The target was a 2Fe-2S ferredoxin-type domain-containing protein.

Target sequence: MPAFPVLVQPSGLRFEADADSTLLAAAQAAGIKLPSSCRNGTCRACMCLMLEGEIAYRIEWPGLSRDEKEEGWILPCVAQARSPLEIQSLQAAPLEPAPPAPPRPLTGARR

Starting nanobody, numbered sequentially along the chain: EVQLVESGGGLVQAGGSLRLSCVASGITFGFKTAAWYRQPPGNERDWVATINRKMTIYADSVKGRFTVSRDNAKNTLYLQMNSLEPEDTATYYCWDTKNKIWGQGTLVTVSS

Modelled complex:
Amino acid sequence: MPAFPVLVQPSGLRFEADADSTLLAAAQAAGIKLPSSCRNGTCRACMCLMLEGEIAYRIEWPGLSRDEKEEGWILPCVAQARSPLEIQSLQAAPLEPAPPAPPRPLTGARR
Amino acid sequence: EVQLVESGGGLVQAGGSLRLSCVASGITFGFKTAAWYRQPPGNERDWVATINRKMTIYADSVKGRFTVSRDNAKNTLYLQMNSLEPEDTATYYCWDTKNKIWGQGTLVTVSS
């Protein structure tokens, strides 16, 4: 199960992403927040700059122009690592703990 | 064929300034995304700054002292370095993200 290191600048945060996970999902699993909104590659809210490395997309038509791809822009919500990566995200930060949930019945119902 | 050539390095006293240049040849349309990296003696290459049309970002260690700029008509990337410290001593490299190439490097030595 290969995992690739991902370095996030300027924060210096690091996480590992296996080839089967999106960068967004891998970051979240490692306790790192990356920008996201639609999480399906259409709204471009997750867009960040890749300085080095290789990726593949889980979708055929990621919402990036040719010019944006040549500039190094990627969509972490649908991108999967294929090598060690160095990316830039100004909004990357450690995930904060969720606030306490409001009181509710303790029955075992699941959502 | 794309080539990058850095220049402007040299010896400078702490507190001084230098301006580095990176001239690109073989680029049909100026830099897209470019970066400066530096490699201190005996250490790994570290990221310094990135520039493209949407953003300019600096490593915390150089923020406020270094300014990256570009002149795409001349295919040239610049790094203005002010308030230099001995810890800034390194070989400085430019990086072109589209073509995935490095320059040859230019040495900056900051004496105390």

All structures and effects on binding described here were computed, and none has been tested by experiment.

The first trial combined T33L, R53N and K98R. The binder's Thr33 lay against the target's Leu49 and hydrogen-bonded to the Glu71 backbone, while Arg53 and Lys98 formed salt bridges with the target's Glu71 and Glu70, respectively. Predicted affinity came out far behind the starting design, and the variant could not be placed reliably. Leucine lacks threonine's hydroxyl and asparagine lacks arginine's charge, so either may have loosened the hold on Glu71.

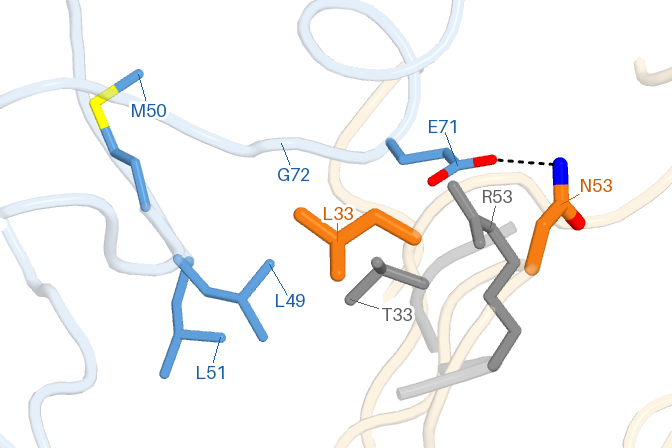
T33L and R53N near the target's Leu49 and Glu71, with old side chains gray, new ones orange and target residues blue. These views use one predicted model apiece and draw its polar contacts as dashes; the text follows the consensus of the predictions, so the two can differ.

Trial 2 returned to the start with T28I, T97V and K100R. Thr28 had no lasting contact, Thr97 grazed the target's Met50, Leu51, Glu71 and Gly72, and Lys100 brushed Gly53 and Glu54. With these edits, the prediction was tighter binding, and this became the best design so far. Val97 packed against Leu51, and Arg100 hydrogen-bonded to the Gly53 backbone and paired with Glu54. Ile28 made no steady contact, and the binder's Lys54 no longer sat near the like-charged Arg44 of the target. A greasier side chain beside leucine and a longer reach toward glutamate could both have helped.

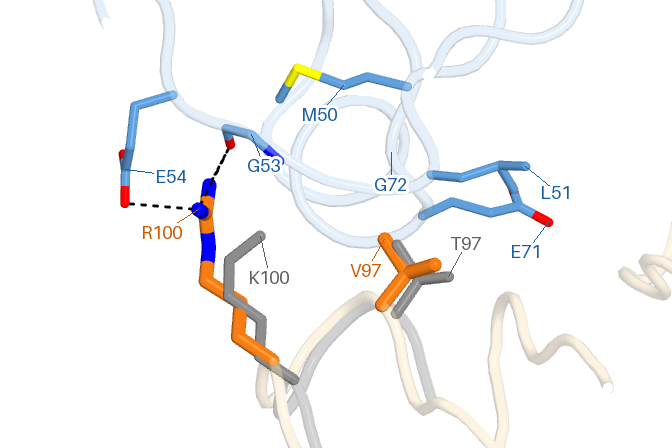
T97V and K100R with the target's Leu51, Gly53 and Glu54.

Trial 3 added F29G and I57V. Phe29 had no steady partner, and Ile57 rested on the target's Pro10 and Leu90. The model marked this as probably a better binder, and both edits were kept. Val57 sat against Gln88 and Leu90, Gly29 still had no partner, and the binder's Met55 lost a contact with Leu49. These shifts did not clearly explain the gain.

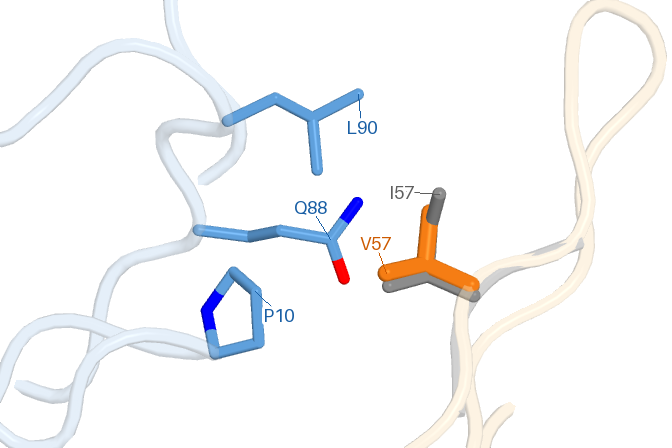
I57V with the target's Pro10, Gln88 and Leu90.

Trial 4 made T33H, M55Y, W95F and K98Y. Thr33 held the target's Leu49 and Glu71, Met55 leaned on Trp73, and Lys98 paired with Glu70. Trp95 hydrogen-bonded to the Leu51 backbone and packed against Glu52. Against the best design so far, computed affinity fell far behind, with no dependable binding mode. Phenylalanine lacks the indole NH and tyrosine cannot replace lysine's charge, so several polar anchors were probably lost together.

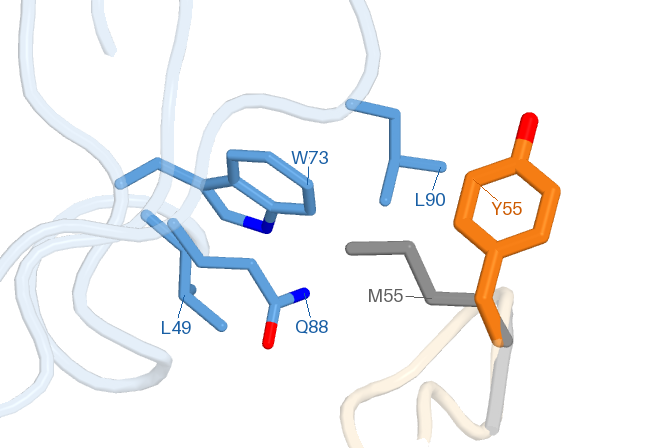
M55Y overlaid on the earlier pose, near the target's Leu49, Trp73, Gln88 and Leu90.

Trial 5 changed CDR2 with T50R, K54T, V57E and Y58A. Thr50 touched the target's Leu51 and hydrogen-bonded to Gln88, and Val57 lay on Gln88 and Leu90. Lys54 and Tyr58 only skimmed Trp73 and Pro10, respectively. Introducing these gave much looser predicted binding and an uncertain placement. Long, charged side chains at 50 and 57 plausibly suited this leucine-lined surface poorly.

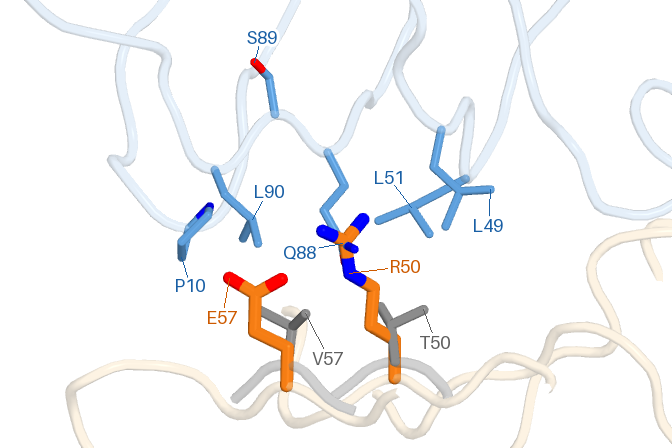
T50R and V57E overlaid on the earlier pose, near the target's Leu51, Gln88 and Leu90.

Trial 6 brought in K32Q, N52F, V57T and R100N. Lys32 bridged to the target's Asp67 and Glu70 and touched Glu71, while Asn52 grazed Leu49 and Trp73. Val57 lay on Gln88 and Leu90, and Arg100 bonded to the Gly53 backbone. The prediction was a much worse binder, with no convincing complex. Removing positive charges facing an acidic surface was one likely cost, though the bulky phenylalanine or the more polar threonine could also have mattered.

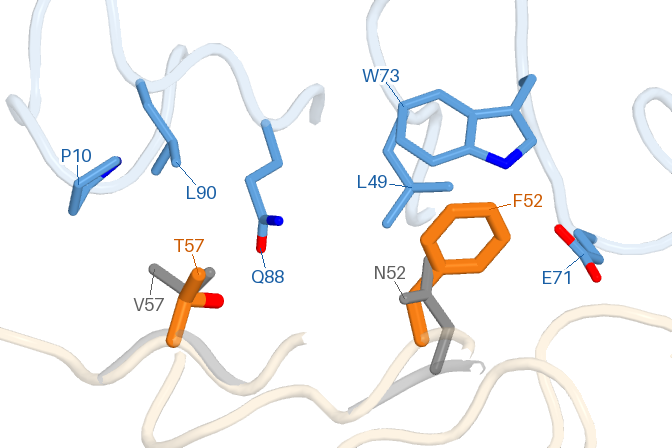
N52F and V57T overlaid on the earlier pose, near the target's Leu49, Trp73, Gln88 and Leu90.

Trial 7 carried N52Q, R53T, Y58D and W95E. Asn52 and Tyr58 made only glancing contacts, whereas Arg53 paired with the target's Glu71 and Trp95 engaged Leu51 and Glu52. Modelled affinity trailed the best design so far by a wide margin, and the pose was unresolved. Threonine could not keep the salt bridge, and a glutamate at 95 may have been repelled by Glu52.

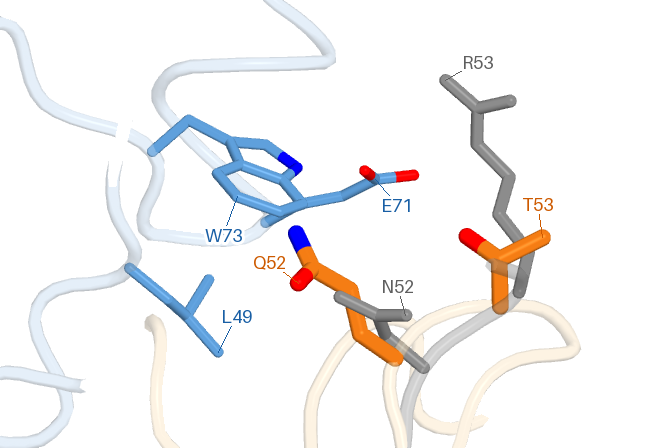
N52Q and R53T overlaid on the earlier pose, near the target's Leu49, Glu71 and Trp73.

Trial 8 introduced N52T, K54E, K98R and N99Y. Asn52 lightly touched the target's Leu49 and Trp73, Lys54 brushed Trp73, Lys98 paired with Glu70, and Asn99 had no regular partner. With these in place, predicted binding tightened, and this became the best design so far. Thr52 now packed on Trp73, while the binder's Glu54 and Tyr99 made no steady contacts. Arg98 lay against Glu70 without a salt bridge, Lys32 lost its bridge to Asp67, and Met55 left Trp73. Threonine's methyl group may have suited the indole ring, but the contacts explained the gain only in part. The presence of K98R here also made it a less likely culprit in the first trial.

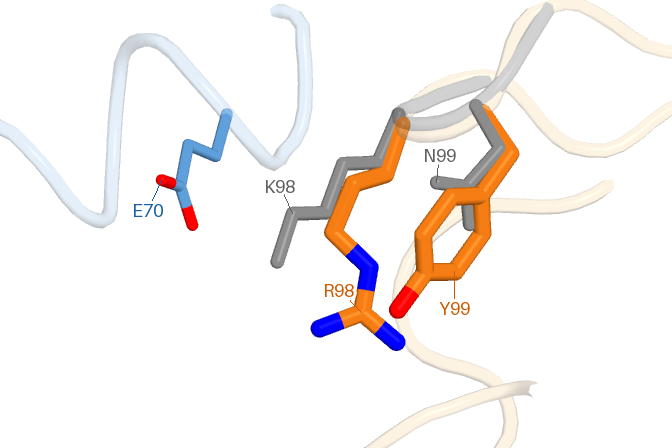
K98R and N99Y with the target's Glu70.

Trial 9 tested V57G and R98K. Val57 packed against the target's Gln88 and Leu90, and Arg98 against Glu70. The model suggested a worse binder. Lys98 regained the salt bridge to Glu70, but Gly57 only grazed Gln88 and no longer reached Leu90. The lost hydrophobic packing probably outweighed the restored ion pair.

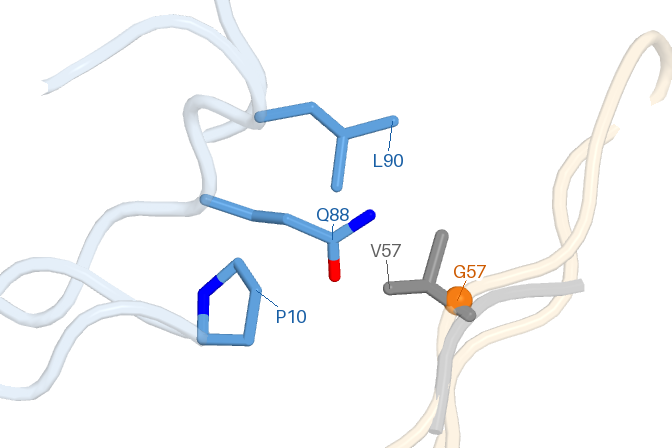
V57G with the target's Pro10, Gln88 and Leu90.

Trial 10 went back to the trial 8 design with T50I, R53I and V57S. Thr50 hydrogen-bonded to the target's Gln88, Arg53 paired with Glu71, and Val57 covered Gln88 and Leu90. Predicted affinity landed far behind, without a trustworthy pose. The edits put hydrocarbon where polar bonds had been and a hydroxyl beside a leucine, and any of these mismatches could have been responsible.

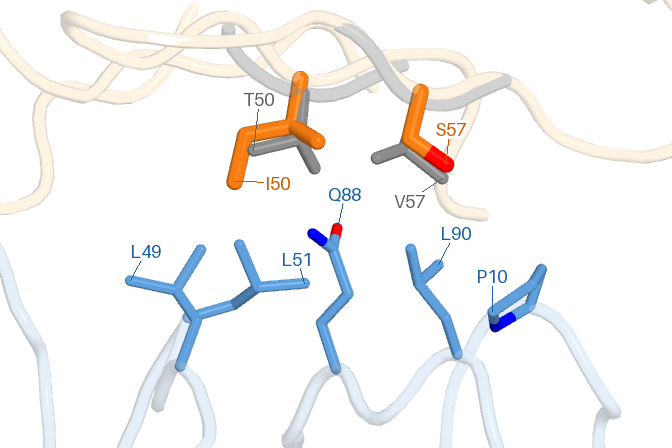
T50I and V57S overlaid on the earlier pose, near the target's Leu51, Gln88 and Leu90.

Trial 11 combined T50S, T52I, R53I and V57L. Thr50 and Val57 shared the target's Gln88, Thr52 rested on Trp73, and Arg53 held Glu71. These changes gave much looser computed binding, and the arrangement of the complex was uncertain. Serine kept a hydroxyl at 50, but that was not enough alongside an uncharged residue at 53 and altered shapes at 52 and 57.

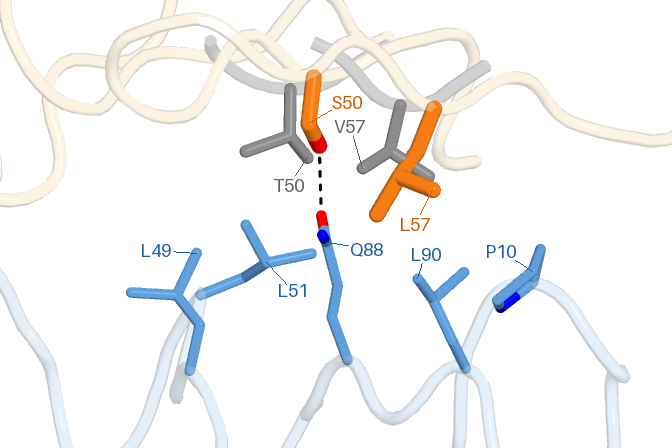
V57L and T50S with the target's Leu51, Gln88 and Leu90.

Trial 12 paired T50K with R98K. Thr50 packed against and hydrogen-bonded to the target's Gln88, and Arg98 touched Glu70. By prediction this was a far worse binder, with no reliable placement. Lys98 had been compatible with a bound pose in several earlier designs, so suspicion fell on Lys50, probably too long and too charged for the space beside Gln88.

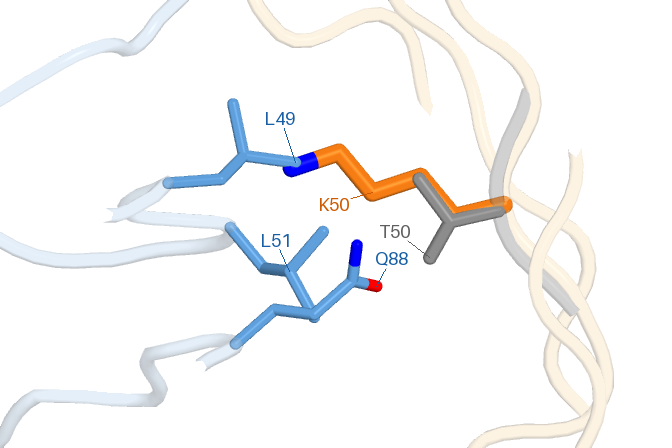
T50K overlaid on the earlier pose, near the target's Leu49, Leu51 and Gln88.

Trial 13 made A35D, Y58I and R100K. Ala35 just reached the target's Leu51, Tyr58 skimmed Pro10, and Arg100 engaged Gly53 and Glu54. Computed affinity came out far below that of the best design so far, and no clear pose emerged. The starting design had bound in the model with Lys100, so the likelier problems were a carboxylate buried near Leu51 or the loss of the tyrosine.

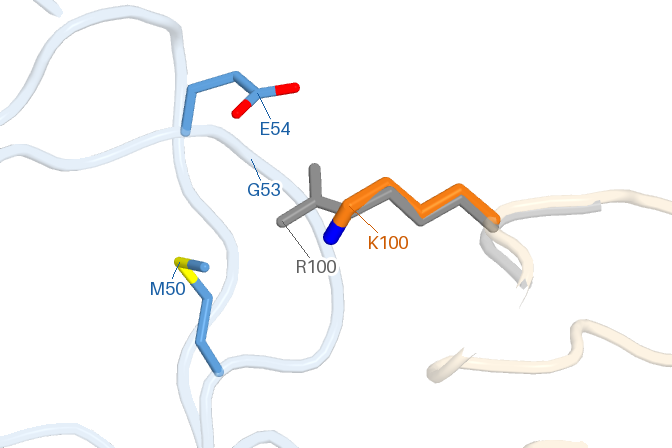
R100K overlaid on the earlier pose, near the target's Met50, Gly53 and Glu54.

Trial 14 tried V57L and R100N. Val57 sat on the target's Gln88 and Leu90, while Arg100 bonded to the Gly53 backbone and paired with Glu54. With both introduced, predicted binding was much looser and the pose indeterminate. Asparagine is short and neutral, and leucine branches farther from the backbone than valine or isoleucine, so either lost reach or poor fit could have been the cause.

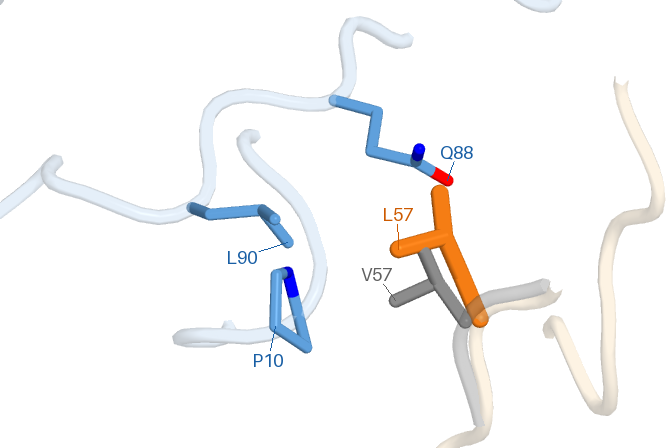
V57L overlaid on the earlier pose, near the target's Pro10, Gln88 and Leu90.

Trial 15 made R53K and R100K. Arg53 formed a salt bridge with the target's Glu71, and Arg100 held Gly53 and Glu54. The model indicated a roughly neutral change, and the arginines were retained. Lys53 kept both the packing and the bridge to Glu71, while Lys100 kept the backbone hydrogen bond but not the bridge to Glu54. A long, positive side chain apparently sufficed at both sites, which also pointed away from R100K as the problem in trial 13.

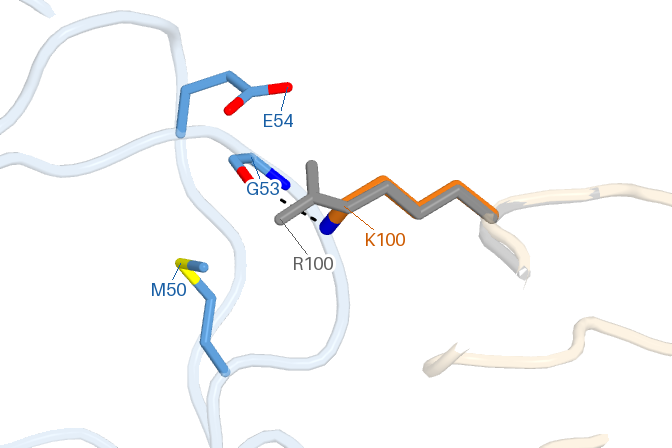
R100K with the target's Met50, Gly53 and Glu54.

Trial 16 combined T50Y, V57Q, Y58F and W95L. Thr50 and Val57 met the target's Gln88, Tyr58 brushed Pro10, and Trp95 engaged the Leu51 backbone and Glu52. Predicted affinity finished far behind, with no credible binding mode. Tyrosine may have crowded the site at 50, glutamine brought an amide beside Leu90, and leucine could not supply tryptophan's hydrogen bond.

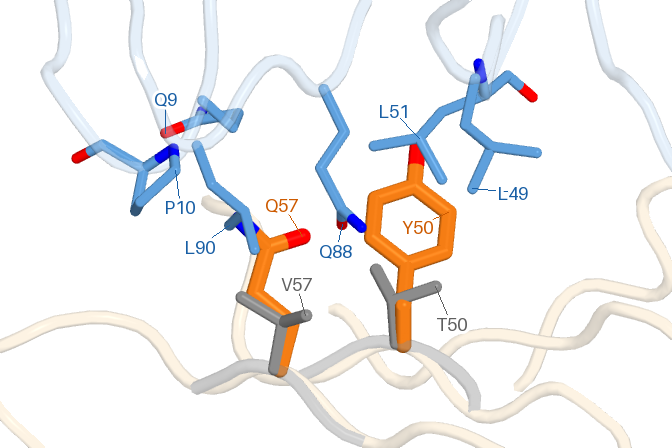
T50Y and V57Q overlaid on the earlier pose, near the target's Pro10, Leu51, Gln88 and Leu90.

Trial 17 introduced T33L, V57L, Y58F and R98Y. Thr33 touched the target's Leu49 and bonded to the Glu71 backbone, Val57 lay on Gln88 and Leu90, Tyr58 grazed Pro10, and Arg98 lay along Glu70. The resulting prediction was much looser binding, and the nanobody could not be positioned with confidence. Each edit had already appeared in a variant that fared badly, or at least its new side chain had, so none could be singled out. Losing the hydroxyl at 33 and the charge at 98 were both plausible costs.

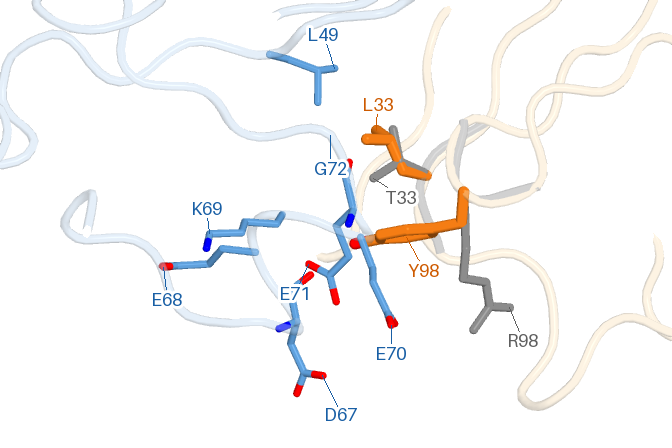
T33L and R98Y overlaid on the earlier pose, near the target's Leu49, Glu70 and Glu71.

Trial 18 changed CDR1 with K32R and T33E. Both old residues packed against the target's Glu71, and Thr33 also bonded to its backbone and touched Leu49. The model pointed to a far worse binder, with no settled pose. K32R preserved the charge, so T33E seemed the likelier cause, placing a larger, acidic side chain between a leucine and a glutamate.

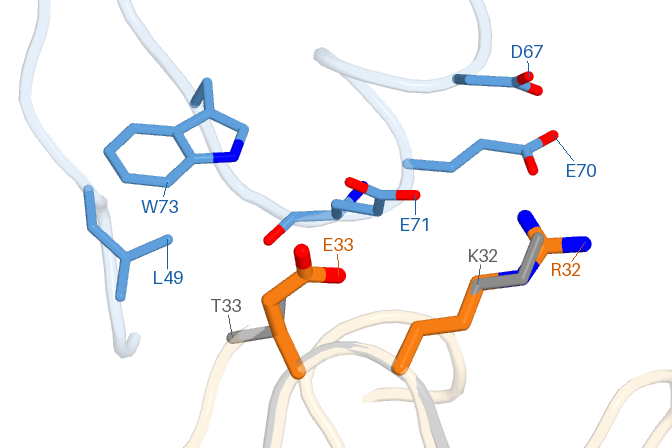
T33E and K32R overlaid on the earlier pose, near the target's Leu49, Asp67, Glu70 and Glu71.

The best design overall came from trial 8 and carried T28I, F29G, N52T, K54E, I57V, T97V, K98R, N99Y and K100R. It was predicted to bind far better than the start, though its modelled interface was only moderately confident.

Final sequence: EVQLVESGGGLVQAGGSLRLSCVASGIIGGFKTAAWYRQPPGNERDWVATITREMTVYADSVKGRFTVSRDNAKNTLYLQMNSLEPEDTATYYCWDVRYRIWGQGTLVTVSS

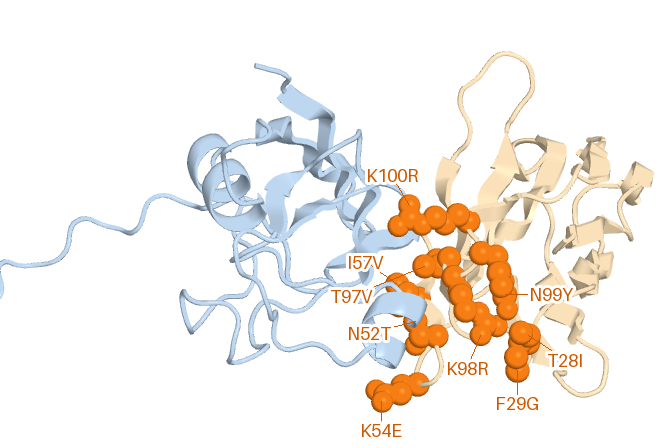
The final complex, with the target pale blue, the binder pale orange and side chains that differ from the start as orange spheres.

The predictions favored compact side chains against the target's hydrophobic residues: Thr33 on Leu49, Thr52 on Trp73, Val57 on Leu90 and Val97 on Leu51. They also favored keeping the hydrogen bonds from the binder's Thr33 to the Glu71 backbone, Thr50 to Gln88 and Trp95 to the Leu51 backbone. The framework residues Tyr37, bonded to the target's Glu86, and Trp47, against Gln9, Pro10 and Leu51, also carried the interface but were never varied. Around these contacts, the target's Glu70, Glu71 and Glu54 were best met by long, positive side chains at binder positions 32, 53, 98 and 100, with lysine and arginine roughly interchangeable at 53 and 100.

The predictions disfavored bulky or charged residues at 33 and 50, an acid at 35, replacement of Trp95, loss of the positive charges, and glycine, leucine or polar residues at 57. Since every trial changed more than one residue, these preferences remained inferences from groups of edits.